# A minibinder against a MarR family regulator

The starting design is an 88-residue minibinder that lays its first and third helices against a DNA-binding MarR family transcriptional regulator from Actinomycetes. All structures and outcomes here are model predictions, untested by experiment.

Target sequence: MSDSPATLRDLLMATTRTLRKRWHERIRPWELSPHEHRALRVIGNADEPARLGVVAKSLRIVPRSVTEVVDRLESRGLTERLPDPADRRAVCVQLTSDGRRLLTELDAARDADAAEVFTRLDAAERAELARLLRKLADGHDADGHDRESRDGNSVASANEGP

Starting design: GKSKYEVEYELFSLADKIADRGDKVKDKNGKIDKNDPKLKKLLKKFVKVMKDNGLHEDDILQYVESYLPEDKDSFKALLKKYFKEAKK

Predicted complex (target, then binder):
Amino acid sequence: MSDSPATLRDLLMATTRTLRKRWHERIRPWELSPHEHRALRVIGNADEPARLGVVAKSLRIVPRSVTEVVDRLESRGLTERLPDPADRRAVCVQLTSDGRRLLTELDAARDADAAEVFTRLDAAERAELARLLRKLADGHDADGHDRESRDGNSVASANEGP
Amino acid sequence: GKSKYEVEYELFSLADKIADRGDKVKDKNGKIDKNDPKLKKLLKKFVKVMKDNGLHEDDILQYVESYLPEDKDSFKALLKKYFKEAKK
């Protein structure tokens, strides 16, 4: 195996796909689709009720599809719609208490799945991997004070699934 | 009947298999052999699952969004081609 930068990129992407496959299998008992799970997280992480257009943009899906996803979440009592006070033609969405409880359960399942995956590495190997991944993220941050790498976009997206 | 979550899981699973197979059939320039029989079978199955469940062509993007940019555009175009060619 070559250790070229291109090889490392391919290995990271393949690992990401493996993590996503495991995560999808792990969350099947909750009967949430990957888009429903991502929607629940986007809505739950918002500081205030999120406009449906913002949710659609975050999920990178069309507005019709976000409406269908939110309808399914609402039918399960996980989200609720409310009008935007600033524009009554716009709809916002927020988690119900059941939705927040479920997101907490999903977060715990995600952490447990990650723990299982990384048992293949011993403690020293996990520490070194973490050090190396942080070094890559900090290098981007150091170049231009750009905060995008602190969000962990590529790694965090892989661990949370689609 | 097949639920929305089962359909989405199947499509994401197929998208991952497509990416994995694409990696295996890349030449030294990174160009994917689009005529590879296993890859073609996966692409056709992806489209069939979409059509059997009433999905639209524009829904393809949400299953390939995580691909590398060079692969995303290639597979999006290829899947749209298969989508238009598939029988109802």

On binder helix 1, Tyr5, Glu8, Tyr9 and Phe12 cover the target's surface from His24 to His35, while Asp16, Asp20 and Asp23 face its Arg17, Arg20 and Lys21. Helix 3 meets the target's His35 and its stretch from Arg60 to Ser65. Each mutant is compared with the reference, the best design up to that point.

## The beginning of helix 1

The mutant Y9I strengthens the modelled interaction and becomes the reference. The binder's Tyr9 packed on the target's His24, Ile27, Arg28 and Pro34 and hydrogen-bonded to the Leu32 backbone. Isoleucine keeps only His24 and Pro34, but the binder's Tyr5 now reaches the target's Arg28 and His24 backbone, and Glu8 packs on Pro34. A compact side chain may let its neighbours settle closer.

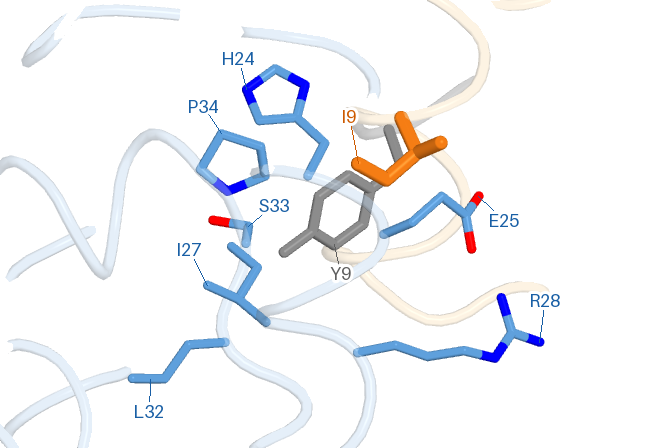
Y9I near the target's His24, Arg28 and Pro34, with the old side chain gray, the new one orange and target residues blue. Each close-up shows one of several predicted models, with close polar atoms joined by dashes; the discussion ignores those that don't recur across predictions.

With K4V/I9F, the modelled interaction gets weaker. The binder's Val4 still touches the target's Arg72, without lysine's like charge. Phe9 spreads back over the target's Ile27 and Arg28, and the contacts recently gained by the binder's Tyr5 and Glu8 disappear. This fits crowding by a ring at position 9, though Val4 may share responsibility.

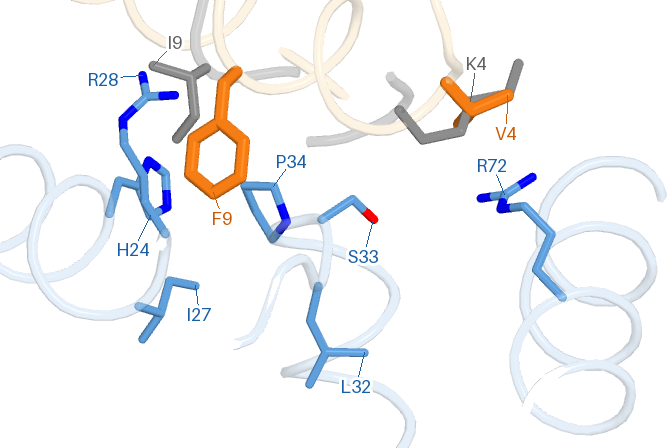
K4V/I9F with the target's His24, Ile27, Arg28, Pro34 and Arg72.

## Acids on helix 3

D58Y/E65Y also weakens the modelled interaction, and the binder has no reliable placement. Its Asp58 and Glu65 formed salt bridges with the target's Arg64 and Arg60. Tyrosine cannot supply that negative charge, a plausible cause, although the two swaps cannot be judged separately.

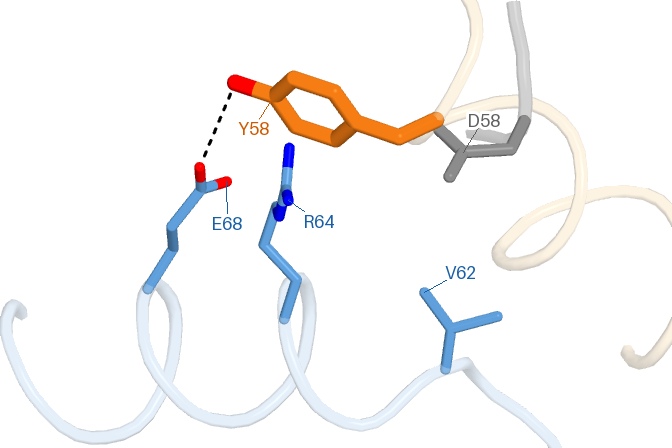
D58Y beside the target's Val62, Arg64 and Glu68.

## The middle of helix 1 and nearby helix 3

F12L makes the modelled interaction much weaker, leaving the binder's position uncertain. Its Phe12 lay against the target's His24, Pro34 and His35. Leucine is also hydrophobic, so the site probably needs the reach and flat face of an aromatic ring.

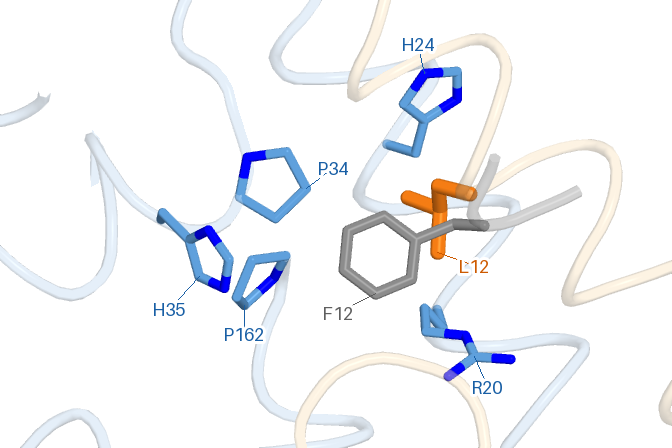
F12L among the target's Arg20, His24, Pro34 and His35.

For F12Y/D20E, the modelled interaction is stronger, and both swaps enter the reference. The binder's Tyr12 keeps the ring's packing, extends it to the target's Arg20 and hydrogen-bonds to His35. Binder position 20 trades a salt bridge with the target's Arg17 for a glancing contact. Tyrosine looks the likelier contributor, but neither swap is tested alone.

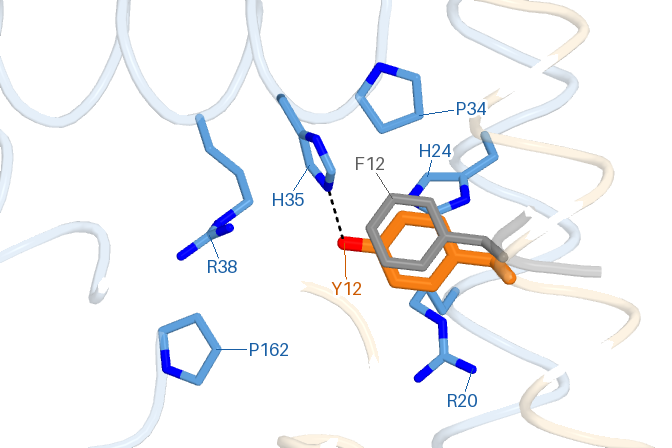
F12Y with the target's Arg20, His24, Pro34, His35 and Arg38.

S66A gives a weaker modelled interaction. The binder's Ser66 only grazed the target's Met13 and Arg20, and alanine grazes just Arg20. Elsewhere, the binder's Tyr12 loses its packing on Arg20 and Gln62 its hydrogen bond to His35, although Asp23 gains a salt bridge with Arg17. The serine hydroxyl may help organize this polar region indirectly.

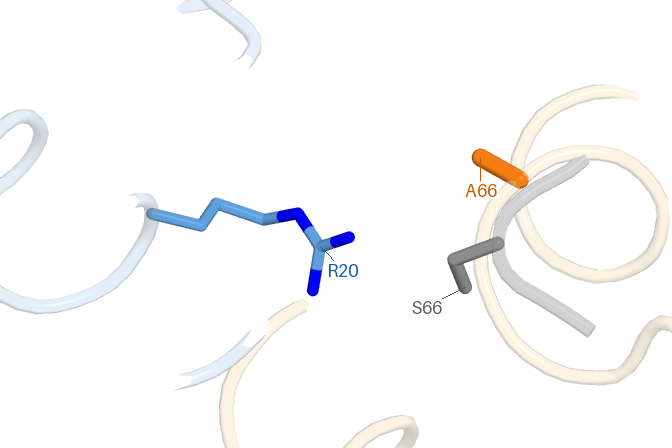
S66A beside the target's Arg20.

Under D16G/Y63I, the modelled interaction weakens sharply, and no dependable arrangement emerges. The binder's Asp16 formed salt bridges with the target's Arg17 and Arg20, while Tyr63 packed on His35. Glycine removes the charge and tends to destabilize helices, and isoleucine removes a ring, so either could contribute.

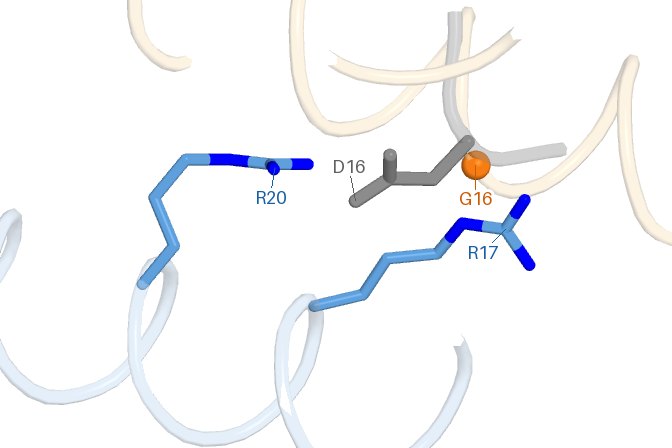
D16G, laid onto the earlier design's pose, with the target's Arg17 and Arg20.

D16Y on its own leaves the modelled interaction far weaker. Tyrosine packs on the target's Arg17 and Lys21, but both salt bridges vanish. The binder shifts, and its Tyr12 comes off the target's Arg20. Packing apparently cannot substitute for an acid among these basic residues.

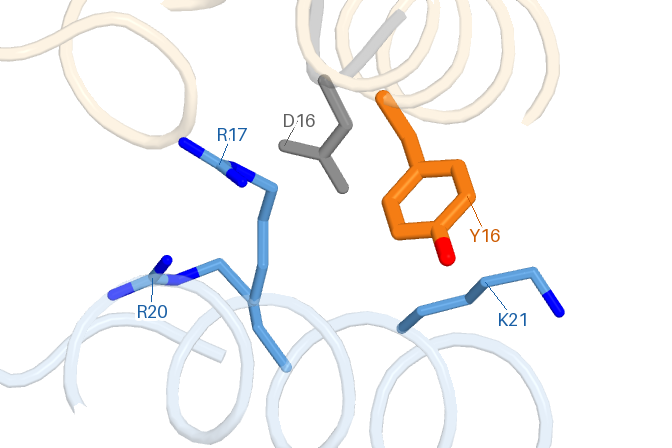
D16Y facing the target's Arg17, Arg20 and Lys21.

## Around the target's His35

Q62N strengthens the modelled interaction and is carried forward. The binder's Gln62 hydrogen-bonded to the target's His35 and packed on His35 and Ile61. Asparagine, one carbon shorter, keeps the packing and bonds instead to the target's Ser65 and Val62 backbone. The binder's Tyr12 also gains a hydrogen bond to the target's Arg38, and Leu61 packs on Val62. The shorter amide seems to allow a snugger fit.

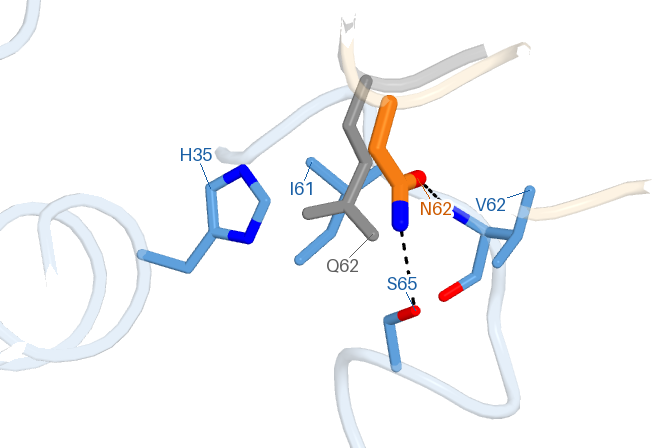
Q62N with the target's His35, Ile61, Val62 and Ser65.

## Position 5 and other interface sites

With Y5D, the modelled interaction is much weaker, and the complex cannot be placed with confidence. The binder's Tyr5 hydrogen-bonded to the target's His24 backbone and packed on Arg28 and Ser33. Aspartate is probably too short to do either well, and the target's nearby Glu31 may repel it.

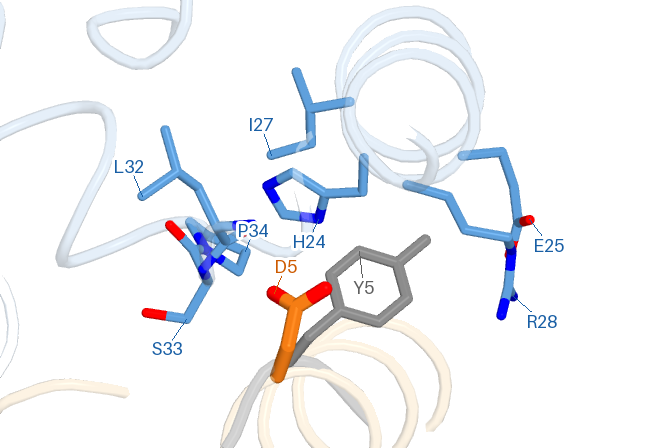
Y5D, laid onto the earlier design's pose, near the target's His24, Arg28 and Ser33.

Y5R/P37K makes the modelled interaction stronger, and both swaps join the reference. The binder's Arg5 gives up tyrosine's backbone hydrogen bond and lies along the target's Glu31, Leu32 and Ser33, despite the like charge of Arg28 nearby. Its length may suit this loop. Binder position 37, in helix 2, has no lasting target contact before or after, but replacing a proline could help that helix, so the credit is unresolved.

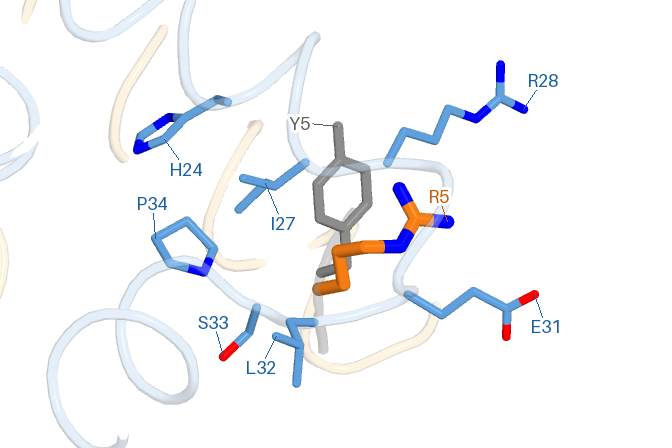
Y5R beside the target's Arg28, Glu31, Leu32 and Ser33.

R5K/H56F weakens the modelled interaction. The binder's Lys5 keeps the loop packing and adds a salt bridge to the target's Glu31 and a hydrogen bond to the Arg28 backbone. Phe56 packs on the target's Arg64, as histidine did. These seemingly favorable contacts do not explain the result.

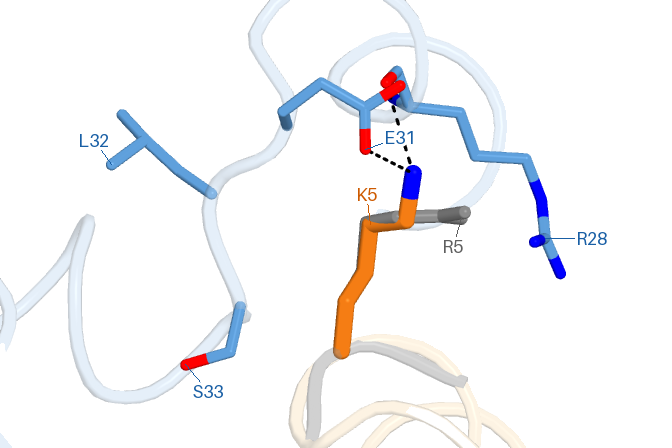
R5K with the target's Arg28, Glu31, Leu32 and Ser33.

The modelled interaction is weaker for R5F/D59N too. The binder's Phe5 extends the loop packing to the target's Ile27 and Arg28. Asn59, however, only brushes the target's Arg64 and Ser65, where aspartate made a salt bridge and a hydrogen bond. The lost charge is a reasonable suspect, though it is not isolated.

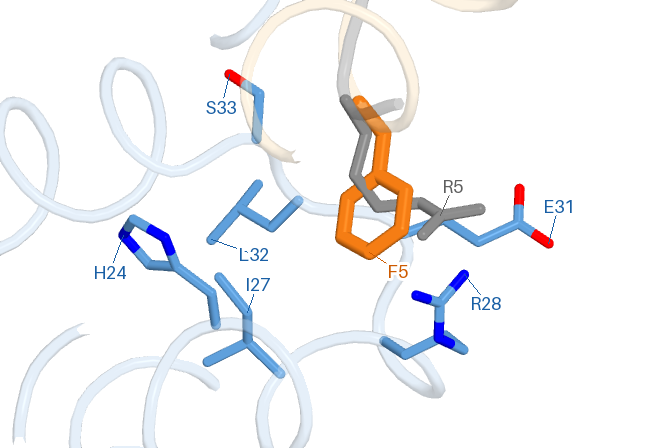
R5F near the target's Ile27, Arg28, Glu31, Leu32 and Ser33.

## Across both contact helices

D16M greatly weakens the modelled interaction. The binder's Asp16 packed on the target's Arg17 and paired with Arg20, whereas methionine hardly reaches Arg20, and the binder shifts. Glycine, tyrosine and methionine differ widely in size, so their shared lack of negative charge is the simplest explanation.

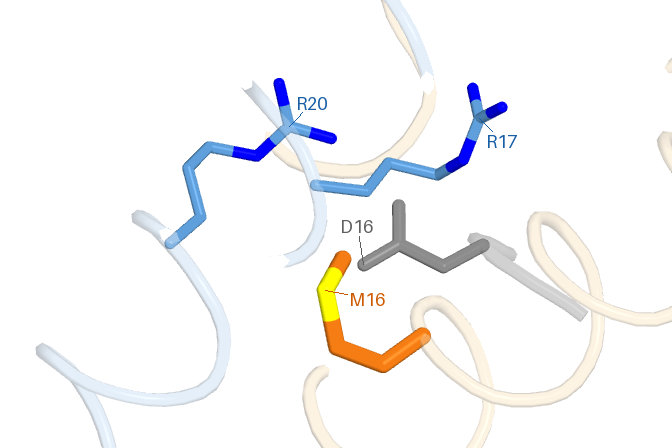
D16M beside the target's Arg17 and Arg20.

R5Y/N62F produces a far weaker modelled interaction. The binder's Tyr5 regains its bond to the target's His24 backbone. Phe62 still packs on the target's His35 and Ile61 but cannot make asparagine's hydrogen bonds. As the binder shifts, its Tyr12 loses the target's His35 and its Glu8 loses the salt bridge to Arg72. Earlier references tolerated Tyr5, which suggests, without proving, that Phe62 is the trouble.

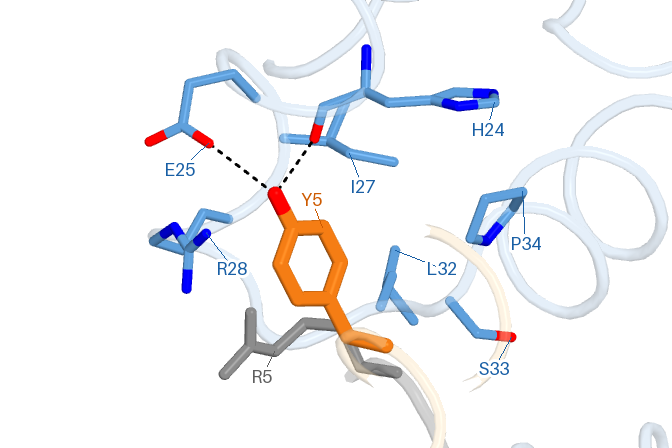
R5Y with the target's His24, Arg28, Leu32 and Ser33.

With E8S/E20Q, the modelled interaction becomes much weaker, and no trustworthy placement remains. The binder's Glu8 hydrogen-bonded to the target's Ser33 and His35, packed on Pro34 and paired with Arg72. Serine lacks the reach and charge for that network. Glu20 only packed on the target's Arg17, so position 8 probably matters more, though both swaps remove an acid.

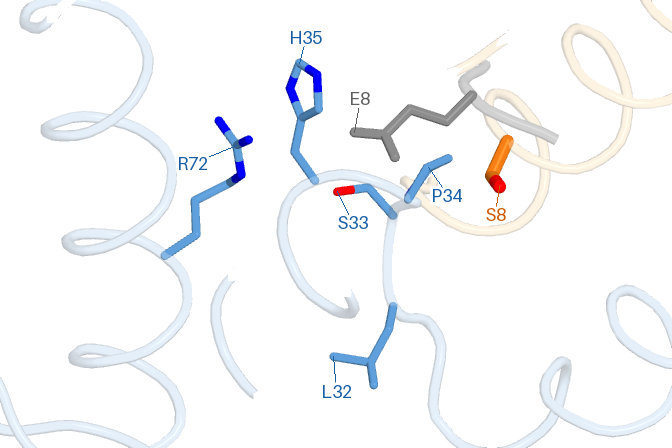
E8S among the target's Ser33, Pro34, His35 and Arg72.

## The interface as a whole

The best design is the reference reached with Y5R/P37K, carrying Y5R/Y9I/F12Y/D20E/P37K/Q62N relative to the start. Its modelled interaction is far stronger than the starting design's, and its interface is predicted with confidence.

Final design: GKSKREVEIELYSLADKIAERGDKVKDKNGKIDKNDKKLKKLLKKFVKVMKDNGLHEDDILNYVESYLPEDKDSFKALLKKYFKEAKK

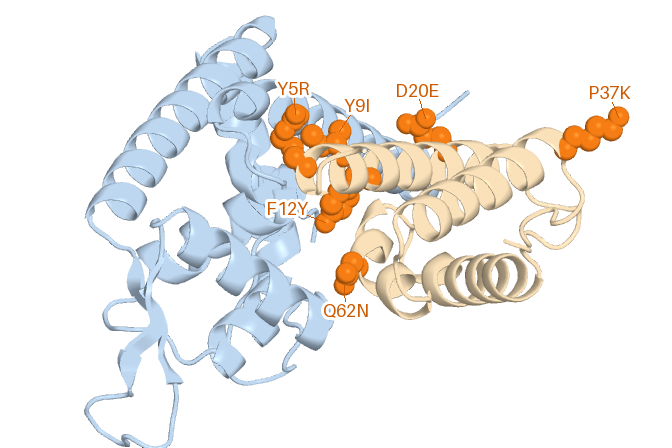
The final complex, with the target pale blue, the binder pale orange and side chains that differ from the start as orange spheres.

The predictions favor a binder with an aromatic ring at position 12, against the target's His24, Pro34 and His35, and a compact hydrophobic neighbour at 9. They favor aspartate at 16, facing the target's Arg17 and Arg20, asparagine at 62 for the target's Ser65 and Val62 backbone, and serine at 66. On evidence from paired swaps, they also favor keeping the binder's Glu8 for the target's Ser33, His35 and Arg72, and its acids at 58, 59 and 65 for the target's Arg64 and Arg60. Binder position 5 appears to need a long side chain, such as arginine or tyrosine.

The changes to avoid, by these predictions, are neutralizing those acids, putting leucine at 12 or aspartate at 5, and probably placing a bulky ring at 9 or 62.